The target is human calcineurin subunit B type 2.

Target sequence: GNEASYPAEMCSHFDNDEIKRLGRRFKKLDLDKSGSLSVEEFMSLPELRHNPLVRRVIDVFDTDGDGEVDFKEFILGTSQFSVKGDEEQKLRFAFSIYDMDKDGYISNGELFQVLKMMVGNNLTDWQLQQLVDKTIIILDKDGDGKISFEEFSAVVRDLEIHKKLVLIV

Starting minibinder sequence: MLEEIYELVKEKYLKYKKLILKNRGNEYLYNFAKFLALVAIMFGFSYNAMYGYVLGEDELPQRITKKLQDLFKELANL

Folding the sequences together gives this model.
């Protein structure tokens, strides 16, 4: 690839070798050489079609909502998980997987939809809906049936898992 | 790496499973422990999806998905 065109100067979280490795990975995924990856291109890959949340990852990285992820969006999106990445950014990424309409809250319907993607046929819809309902009731202090980023974040910080979420490139 | 993150998720899940079983008689603590276990699994799924997306690998993320689904199925039945 053209290493001089990589946005290394735009992203302080990765060194030049990491940028080169990410660039090679992006080119492997960019089968039609367009310089951006469509949701359809990602979901057609055998490597990714069995990963239940890849569509959510693409949607989170697609910041302008055009259904494609260019190399800059790819680098910026993955930088949240570098060793230099901010813990707040990691929490916001994890929350955004579940916040499909990007309104800052995870609704009962959104939680059900995303968890259904993860669980597939391992639970009936009734079993899954019962789990979702009970989870939301416990967290819903004001009775609006939604999980806020603050509620999600408070639980995650108590678990300390977010401190170990690092993507090594 | 991904396996290490899975093992951390499993470790936290098992901790919360013990709390779930200890607190069946206290509906608040029981459901709160289930929520903590759910959040741990949710992070596992999020990391696994990122790993597969960035690295373009199939076998390891697919195995980890199945392991996470097994934990989730167990949680739903506790």
């Amino acid at each position: 690839g053209n290493e001089a065109s990589y946005p290394a100067e735009m992203c302080s979280h990765f060194d030049n070798d990491e940028i080169k490795r990410l660039g090679r990975r992006f080119k492997k995924l960019d089968l039609d050489k367009s310089g951006s990856l469509s949701v359809e291109e990602f979901m057609s890959l055998p490597e990714l079609r069995h990963n239940p949340l890849v569509r959510r990852v693409i949607d989170v990285f697609d910041t302008d909502g055009d259904g494609e992820v260019d190399f800059k969006e790819f680098i910026l999106g993955t930088s949240q998980f570098s060793v230099k990445g901010d813990e707040e950014q990691k929490l916001r990424f994890a929350f955004s997987i579940y916040d499909m309409d990007k309104d800052g809250y995870i609704s009962n319907g959104e939680l059900f939809q995303v968890l259904k993607m993860m669980v597939g046929n391992n639970l009936t819809d009734w079993q899954l809906q019962q789990l979702v309902d009970k989870t939301i009731i416990i967290l819903d202090k004001d009775g609006d049936g939604k999980i806020s980023f603050e509620e999600f974040s408070a639980v995650v910080r108590d678990l300390e898992i977010h401190k170990k979420l690092v993507l090594i490139v | 790496m991904l396996e290490e993150i899975y093992e951390l998720v499993k470790e936290k899940y098992l901790k919360y499973k013990k709390l779930i079983l200890k607190n069946r008689g206290n509906e608040y603590l029981y459901n709160f422990a289930k929520f903590l276990a759910l959040v741990a699994i949710m992070f596992g799924f999020s990391y696994n999806a990122m790993y597969g997306y960035v690295l373009g690998e199939d076998e390891l993320p697919q195995r980890i998905t199945k392991k996470l689904q097994d934990l989730f199925k167990e949680l739903a039945n506790l």

All structures, gains, losses and ties described here are computed rather than measured.

## Step 1: L55F and D58E

Binder L55 grazes target R25, and binder D58 rests against target E47. With L55F and D58E, the design is predicted to come out far ahead of the starting sequence. F55 reaches target I168 and V169, while E58 meets target P46, near the like-charged E47. Added nonpolar contact may explain the gain, though neither edit is tested alone. This variant becomes the parent sequence for further edits.

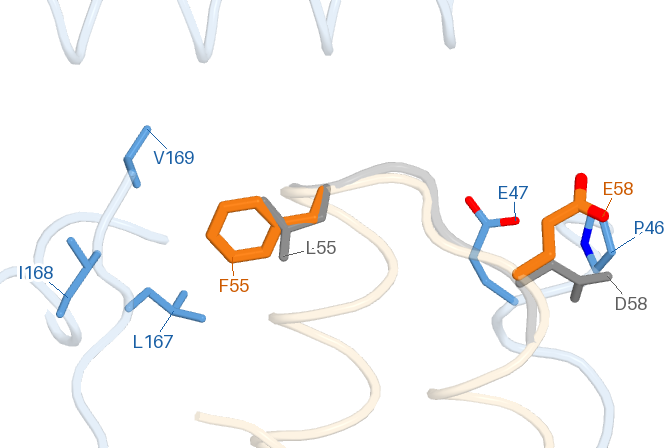
L55F and D58E with target P46, E47 and L167 to V169, the old binder overlaid on the new pose (old side chains gray, new orange, target blue). Each close-up shows one of several predicted models, with close polar atoms joined by dashes; a bond that most other predictions lack is treated as absent in the text.

## Step 2: I5F

In helix 1, binder I5 touches target K164 and L165. Compared with the parent sequence, I5F produces tighter predicted binding. The ring keeps both neighbors and adds target I161, probably covering this largely nonpolar patch more fully. The edit is kept.

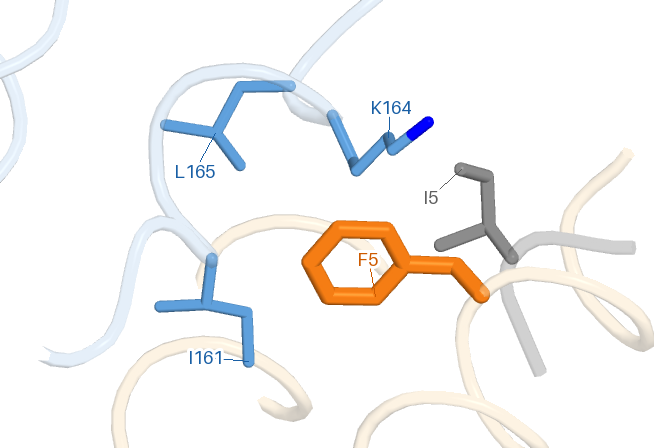
I5F beside target I161, K164 and L165.

## Step 3: F43M

In helix 2, binder F43 sits among target A94, V156, I161, H162 and L165. The F43M variant is modelled as neither stronger nor weaker than the parent sequence. Methionine retains all but H162, suggesting that a flexible nonpolar chain can stand in for the ring. The edit is not adopted here.

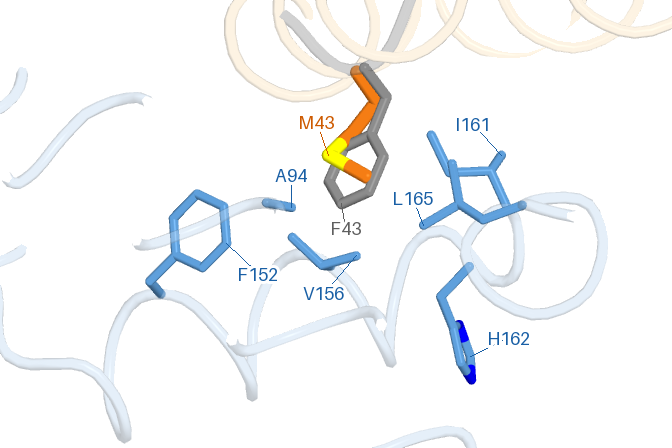
F43M among target A94, F152, V156, I161, H162 and L165.

## Step 4: M1Y and F45I

Binder M1 touches target L167 and I168, while F45 in helix 2 contacts target P52, L53 and M118. In the predictions, the M1Y and F45I variant performs far worse than the parent sequence. Its placement is too uncertain to interpret contacts or blame either edit. Both are dropped.

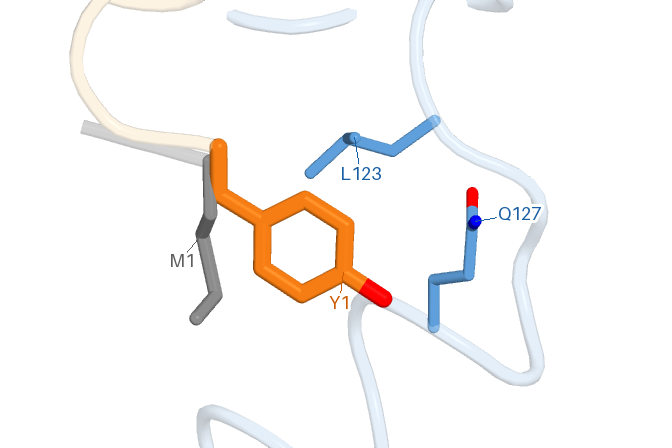
M1Y with target L123 and Q127, the old binder overlaid on the new pose.

## Step 5: G52S and Y53I

Binder G52 and Y53 hydrogen-bond through their backbones to target R25, and the tyrosine also touches target F42, V57, I58, F61 and F74. With G52S and Y53I, the binder is expected to bind more tightly. S52 adds a hydrogen bond to target N51, while I53 trades target F42 and F61 for V54. The new bond, the altered packing or both may help. Both edits carry forward.

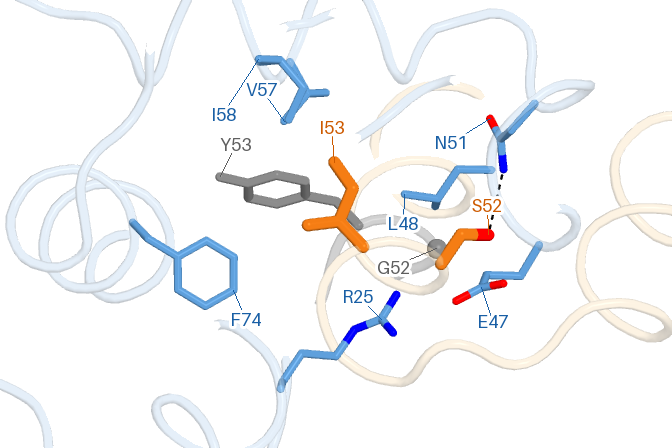
G52S and Y53I near target R25, N51, V57, I58 and F74.

## Step 6: L36K

Binder L36, in helix 2, lies against target L159. Predicted affinity after L36K stands level with that of the parent sequence. The lysine forms a salt bridge with target D158, perhaps only making up for lost nonpolar contact. The parent sequence is unchanged.

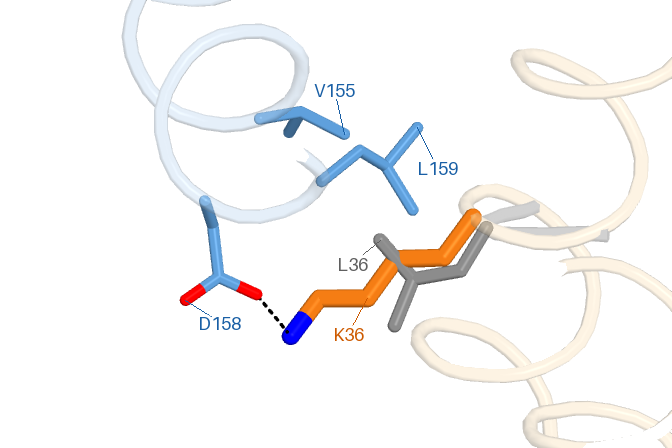
L36K beside target V155, D158 and L159.

## Step 7: N26K and N77K

Binder loop residue N26 has no lasting target contact, while N77 in helix 3 hydrogen-bonds to target Q127. N26K with N77K is predicted to fall behind the parent sequence. Neither lysine finds a stable partner. Losing the Q127 bond may contribute, but the edits are not separated. Both are discarded.

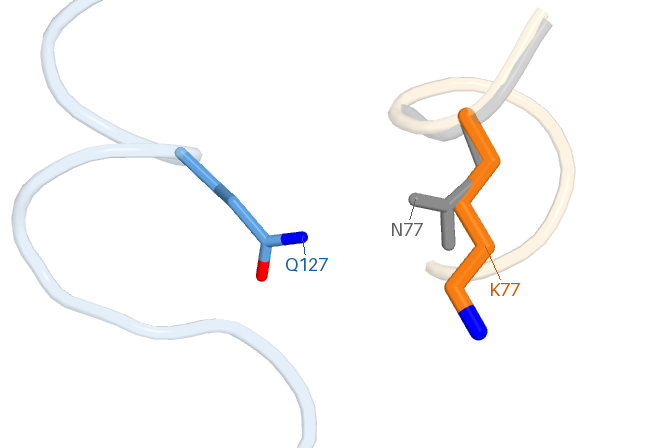
N77K beside target Q127.

## Step 8: F35A and L36K

Binder F35 contacts target T135, L139 and V155, and binder L36 contacts target L159. Together, F35A and L36K produce tighter computed binding than the parent sequence. A35 only brushes the target, K36 pairs with target D158, and binder L38 and V39 gain contact with target T135 and V155, respectively.

Since L36K alone is neutral on this same parent, F35A appears to make the difference, alone or with the lysine. Removing the ring may let helix 2 settle closer. Both edits are kept.

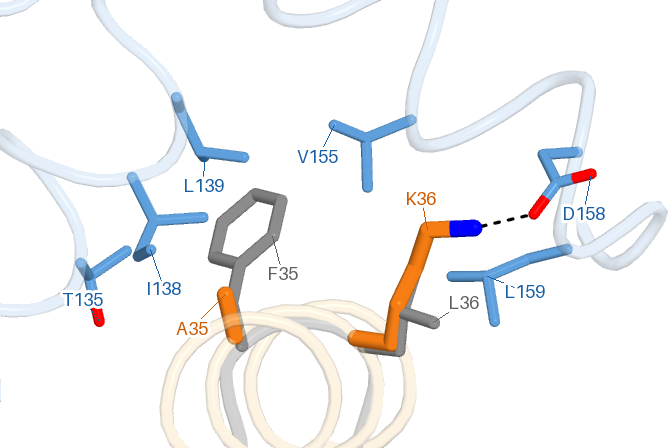
F35A and L36K with target T135, I138, L139, V155, D158 and L159.

## Step 9: Y47E and F72V

Binder Y47 lies along target L165 to L167 and hydrogen-bonds to the V166 backbone. In helix 3, binder F72 nestles among target L115, M118, V119, L123, L128 and L131. The Y47E and F72V variant is predicted to be weaker than the parent sequence. E47 retains only target L165, and V72 only target V119. Either lost ring could leave a hydrophobic surface uncovered. Neither edit is kept.

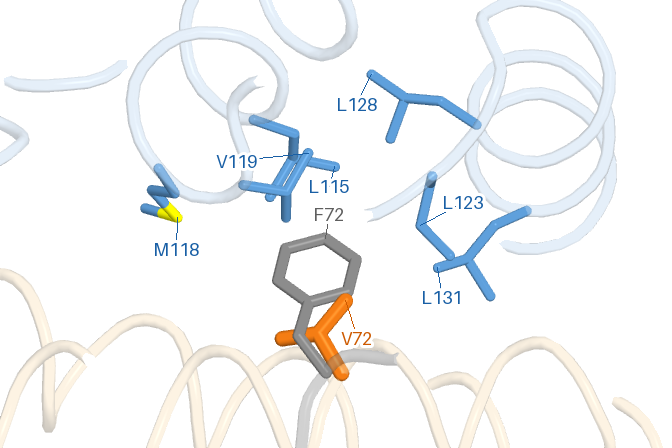
F72V among target L115, M118, V119, L123, L128 and L131.

## Step 10: T65S and F72L

Binder T65 touches target P52, and binder F72 fills the hydrophobic pocket around target V119. The T65S and F72L variant performs worse than the parent sequence in the modelling. S65 merely skims target M118, and L72 holds only target V119. Like valine, leucine seems too small for this pocket, although T65S may share the cost. Both are dropped.

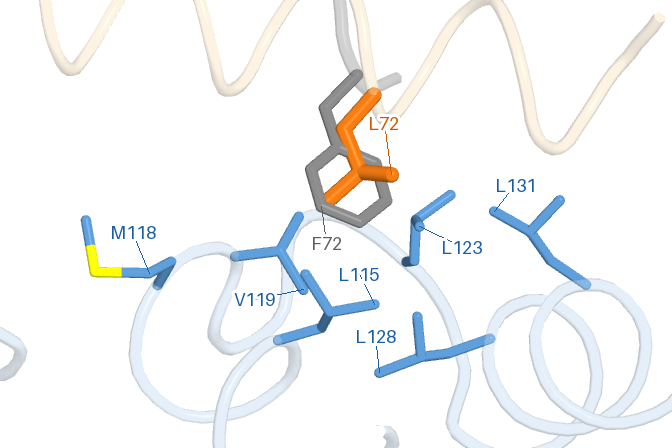
F72L among target L115, M118, V119, L123, L128 and L131.

## Step 11: F43M and S46T

Binder F43 contacts target A94, F152, V156, I161, H162 and L165, while binder S46 grazes target L53, I97 and Y98. With F43M and S46T, the binder is expected to bind slightly more tightly. M43 gives up target H162 and L165, and T46 adds faint contact with target F81. F43M is neutral on an earlier parent, so threonine's extra methyl may help, but it is not tested alone. Both edits carry forward.

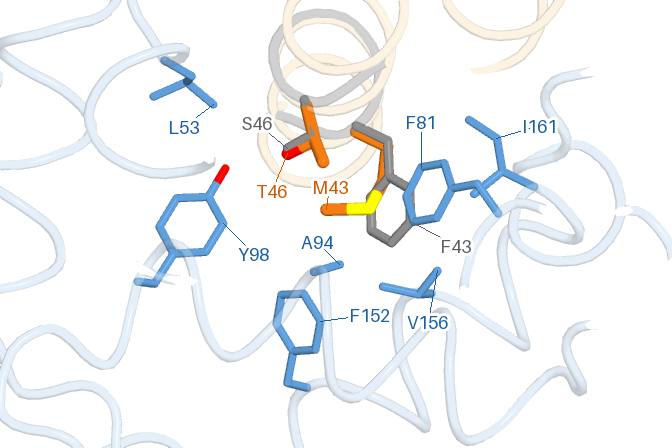
F43M and S46T with target L53, F81, A94, Y98, F152, V156 and I161.

## Step 12: L8S and E58Y

Binder L8 touches target I161 and K164, and binder E58 touches target P46 and E47. Computed affinity after L8S and E58Y is level with that of the parent sequence. S8 swaps its packing for a hydrogen bond to target K164, possibly an even trade, and Y58 keeps the same neighbors. Neither edit is retained.

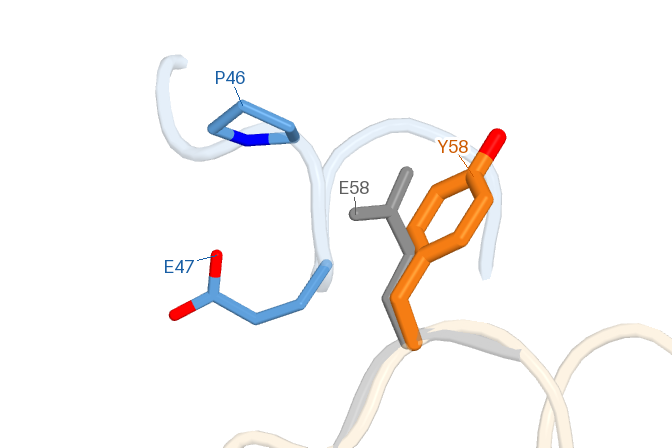
E58Y beside target P46 and E47.

## Step 13: M50Y and E58K

Binder M50 sits among target V57, F61, F81, F93 and L167, with binder E58 beside target P46 and E47. M50Y with E58K is predicted to come out even with the parent sequence. Y50 adds hydrogen bonds to the backbone of target G77 and T78, while K58 keeps its neighbors. The cost of burying a hydroxyl may cancel those bonds. The parent sequence stays.

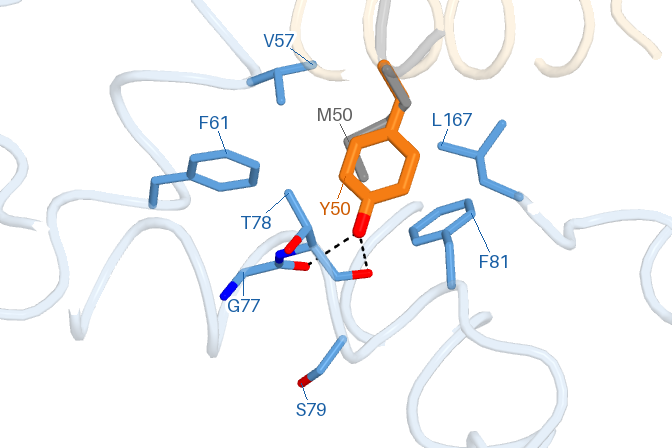
M50Y among target V57, F61, G77, T78, F81 and L167.

## Step 14: E57Y and T65V

Binder loop residue E57 hardly reaches target E47, and binder T65 rests on target P52. E57Y and T65V produce predicted binding equivalent to that of the parent sequence. Both new side chains keep the old contacts, which probably explains the tie. Neither is kept.

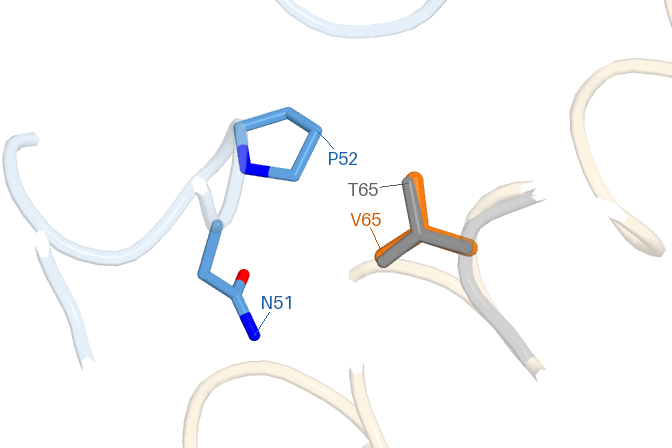
T65V beside target N51 and P52.

## Step 15: S52E and E58W

Binder S52 hydrogen-bonds to target R25 and N51, and binder E58 contacts target P46 and E47. The S52E and E58W variant is modelled as weaker than the parent sequence. E52 preserves those bonds and reaches target L48, while W58 loses target P46. The larger side chains may crowd this target loop, but the contacts give no clear cause. Both edits are dropped.

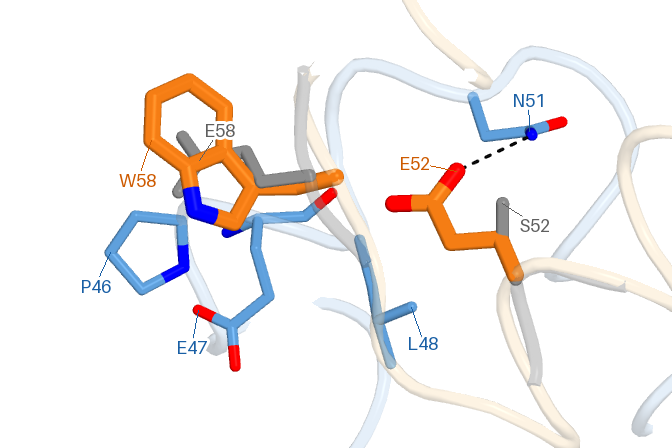
S52E and E58W with target P46, E47, L48 and N51.

## Step 16: Y51R and Q69L

Binder Y51 touches target L167, and binder Q69 hydrogen-bonds to the backbone of target M118. The Y51R and Q69L variant is predicted to perform on par with the parent sequence. R51 still meets target L167, and L69 leans on target V119 and N122, perhaps offsetting the lost bond. Neither edit carries forward.

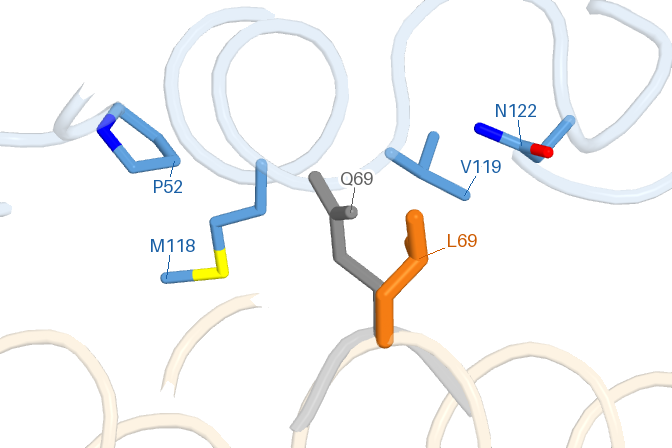
Q69L near target P52, M118, V119 and N122.

## Step 17: T46I and N77K

Binder T46 lightly touches target L53, F81, I97 and Y98, and binder N77 hydrogen-bonds to target Q127. With T46I and N77K, the binder is expected to bind about as tightly as the parent sequence. I46 fits against target F81, F93, A94, I97 and Y98, while K77 loses the hydrogen bond. Better packing may balance that loss. Both edits are set aside.

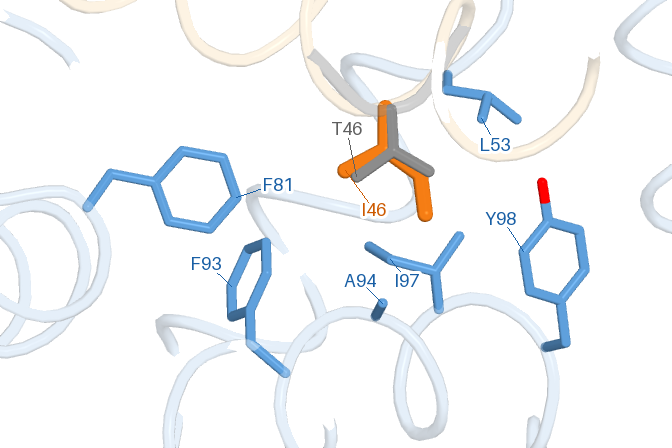
T46I among target L53, F81, F93, A94, I97 and Y98.

## Step 18: K36F and P61W

Binder K36 touches target V155 and L159 and pairs with D158, while binder P61 brushes target N51. Predicted affinity after K36F and P61W matches that of the parent sequence. F36 keeps the packing without the salt bridge. W61 spreads over target E47, L48, H50 and N51 and hydrogen-bonds to the E47 backbone, possibly compensating. Neither edit is adopted.

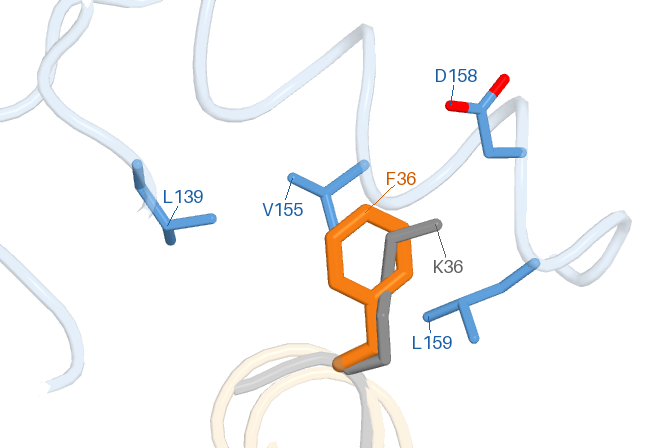
K36F with target L139, V155, D158 and L159.

## What the predictions favor

The best design carries I5F, F35A, L36K, F43M, S46T, G52S, Y53I, L55F and D58E. It is predicted to bind far better than the start, with a confidently modelled interface.

Final sequence: MLEEFYELVKEKYLKYKKLILKNRGNEYLYNFAKAKALVAIMMGFTYNAMYSIVFGEEELPQRITKKLQDLFKELANL

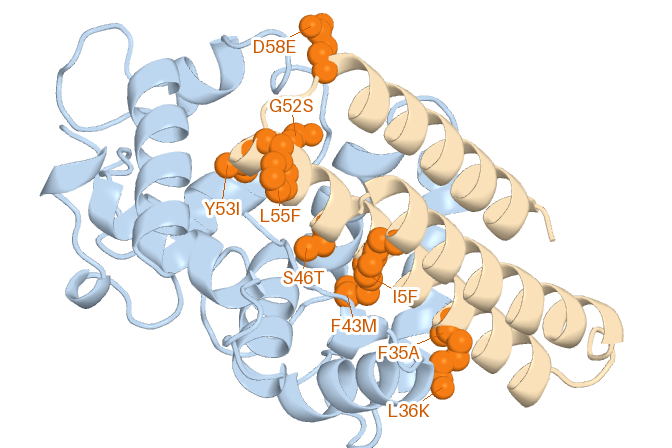
The final complex, with the target pale blue, the binder pale orange and side chains that differ from the start as orange spheres.

The predictions favor a broad nonpolar face on binder helix 2, carried by L38, V39, M42, M43, F45, Y47, M50 and I53. Fit seems to matter more than bulk: alanine suits position 35, position 43 accepts phenylalanine or methionine, and position 53 accommodates isoleucine. Phenylalanines at binder positions 5 and 55 cover the target's C-terminal stretch, and another at 72 fills the pocket around target V119.

Polar side chains appear suited to the edges, where binder S52 meets target N51, binder K36 meets target D158, and binder N77 meets target Q127. Extra bonds alone do not guarantee a predicted gain.

The clearest thing to avoid is shrinking binder F72, which features in two variants with weaker predicted binding. The predictions also disfavor S52E with E58W, N26K with N77K and, most strongly, M1Y with F45I. All these warnings come from paired edits, so each residue's share remains uncertain.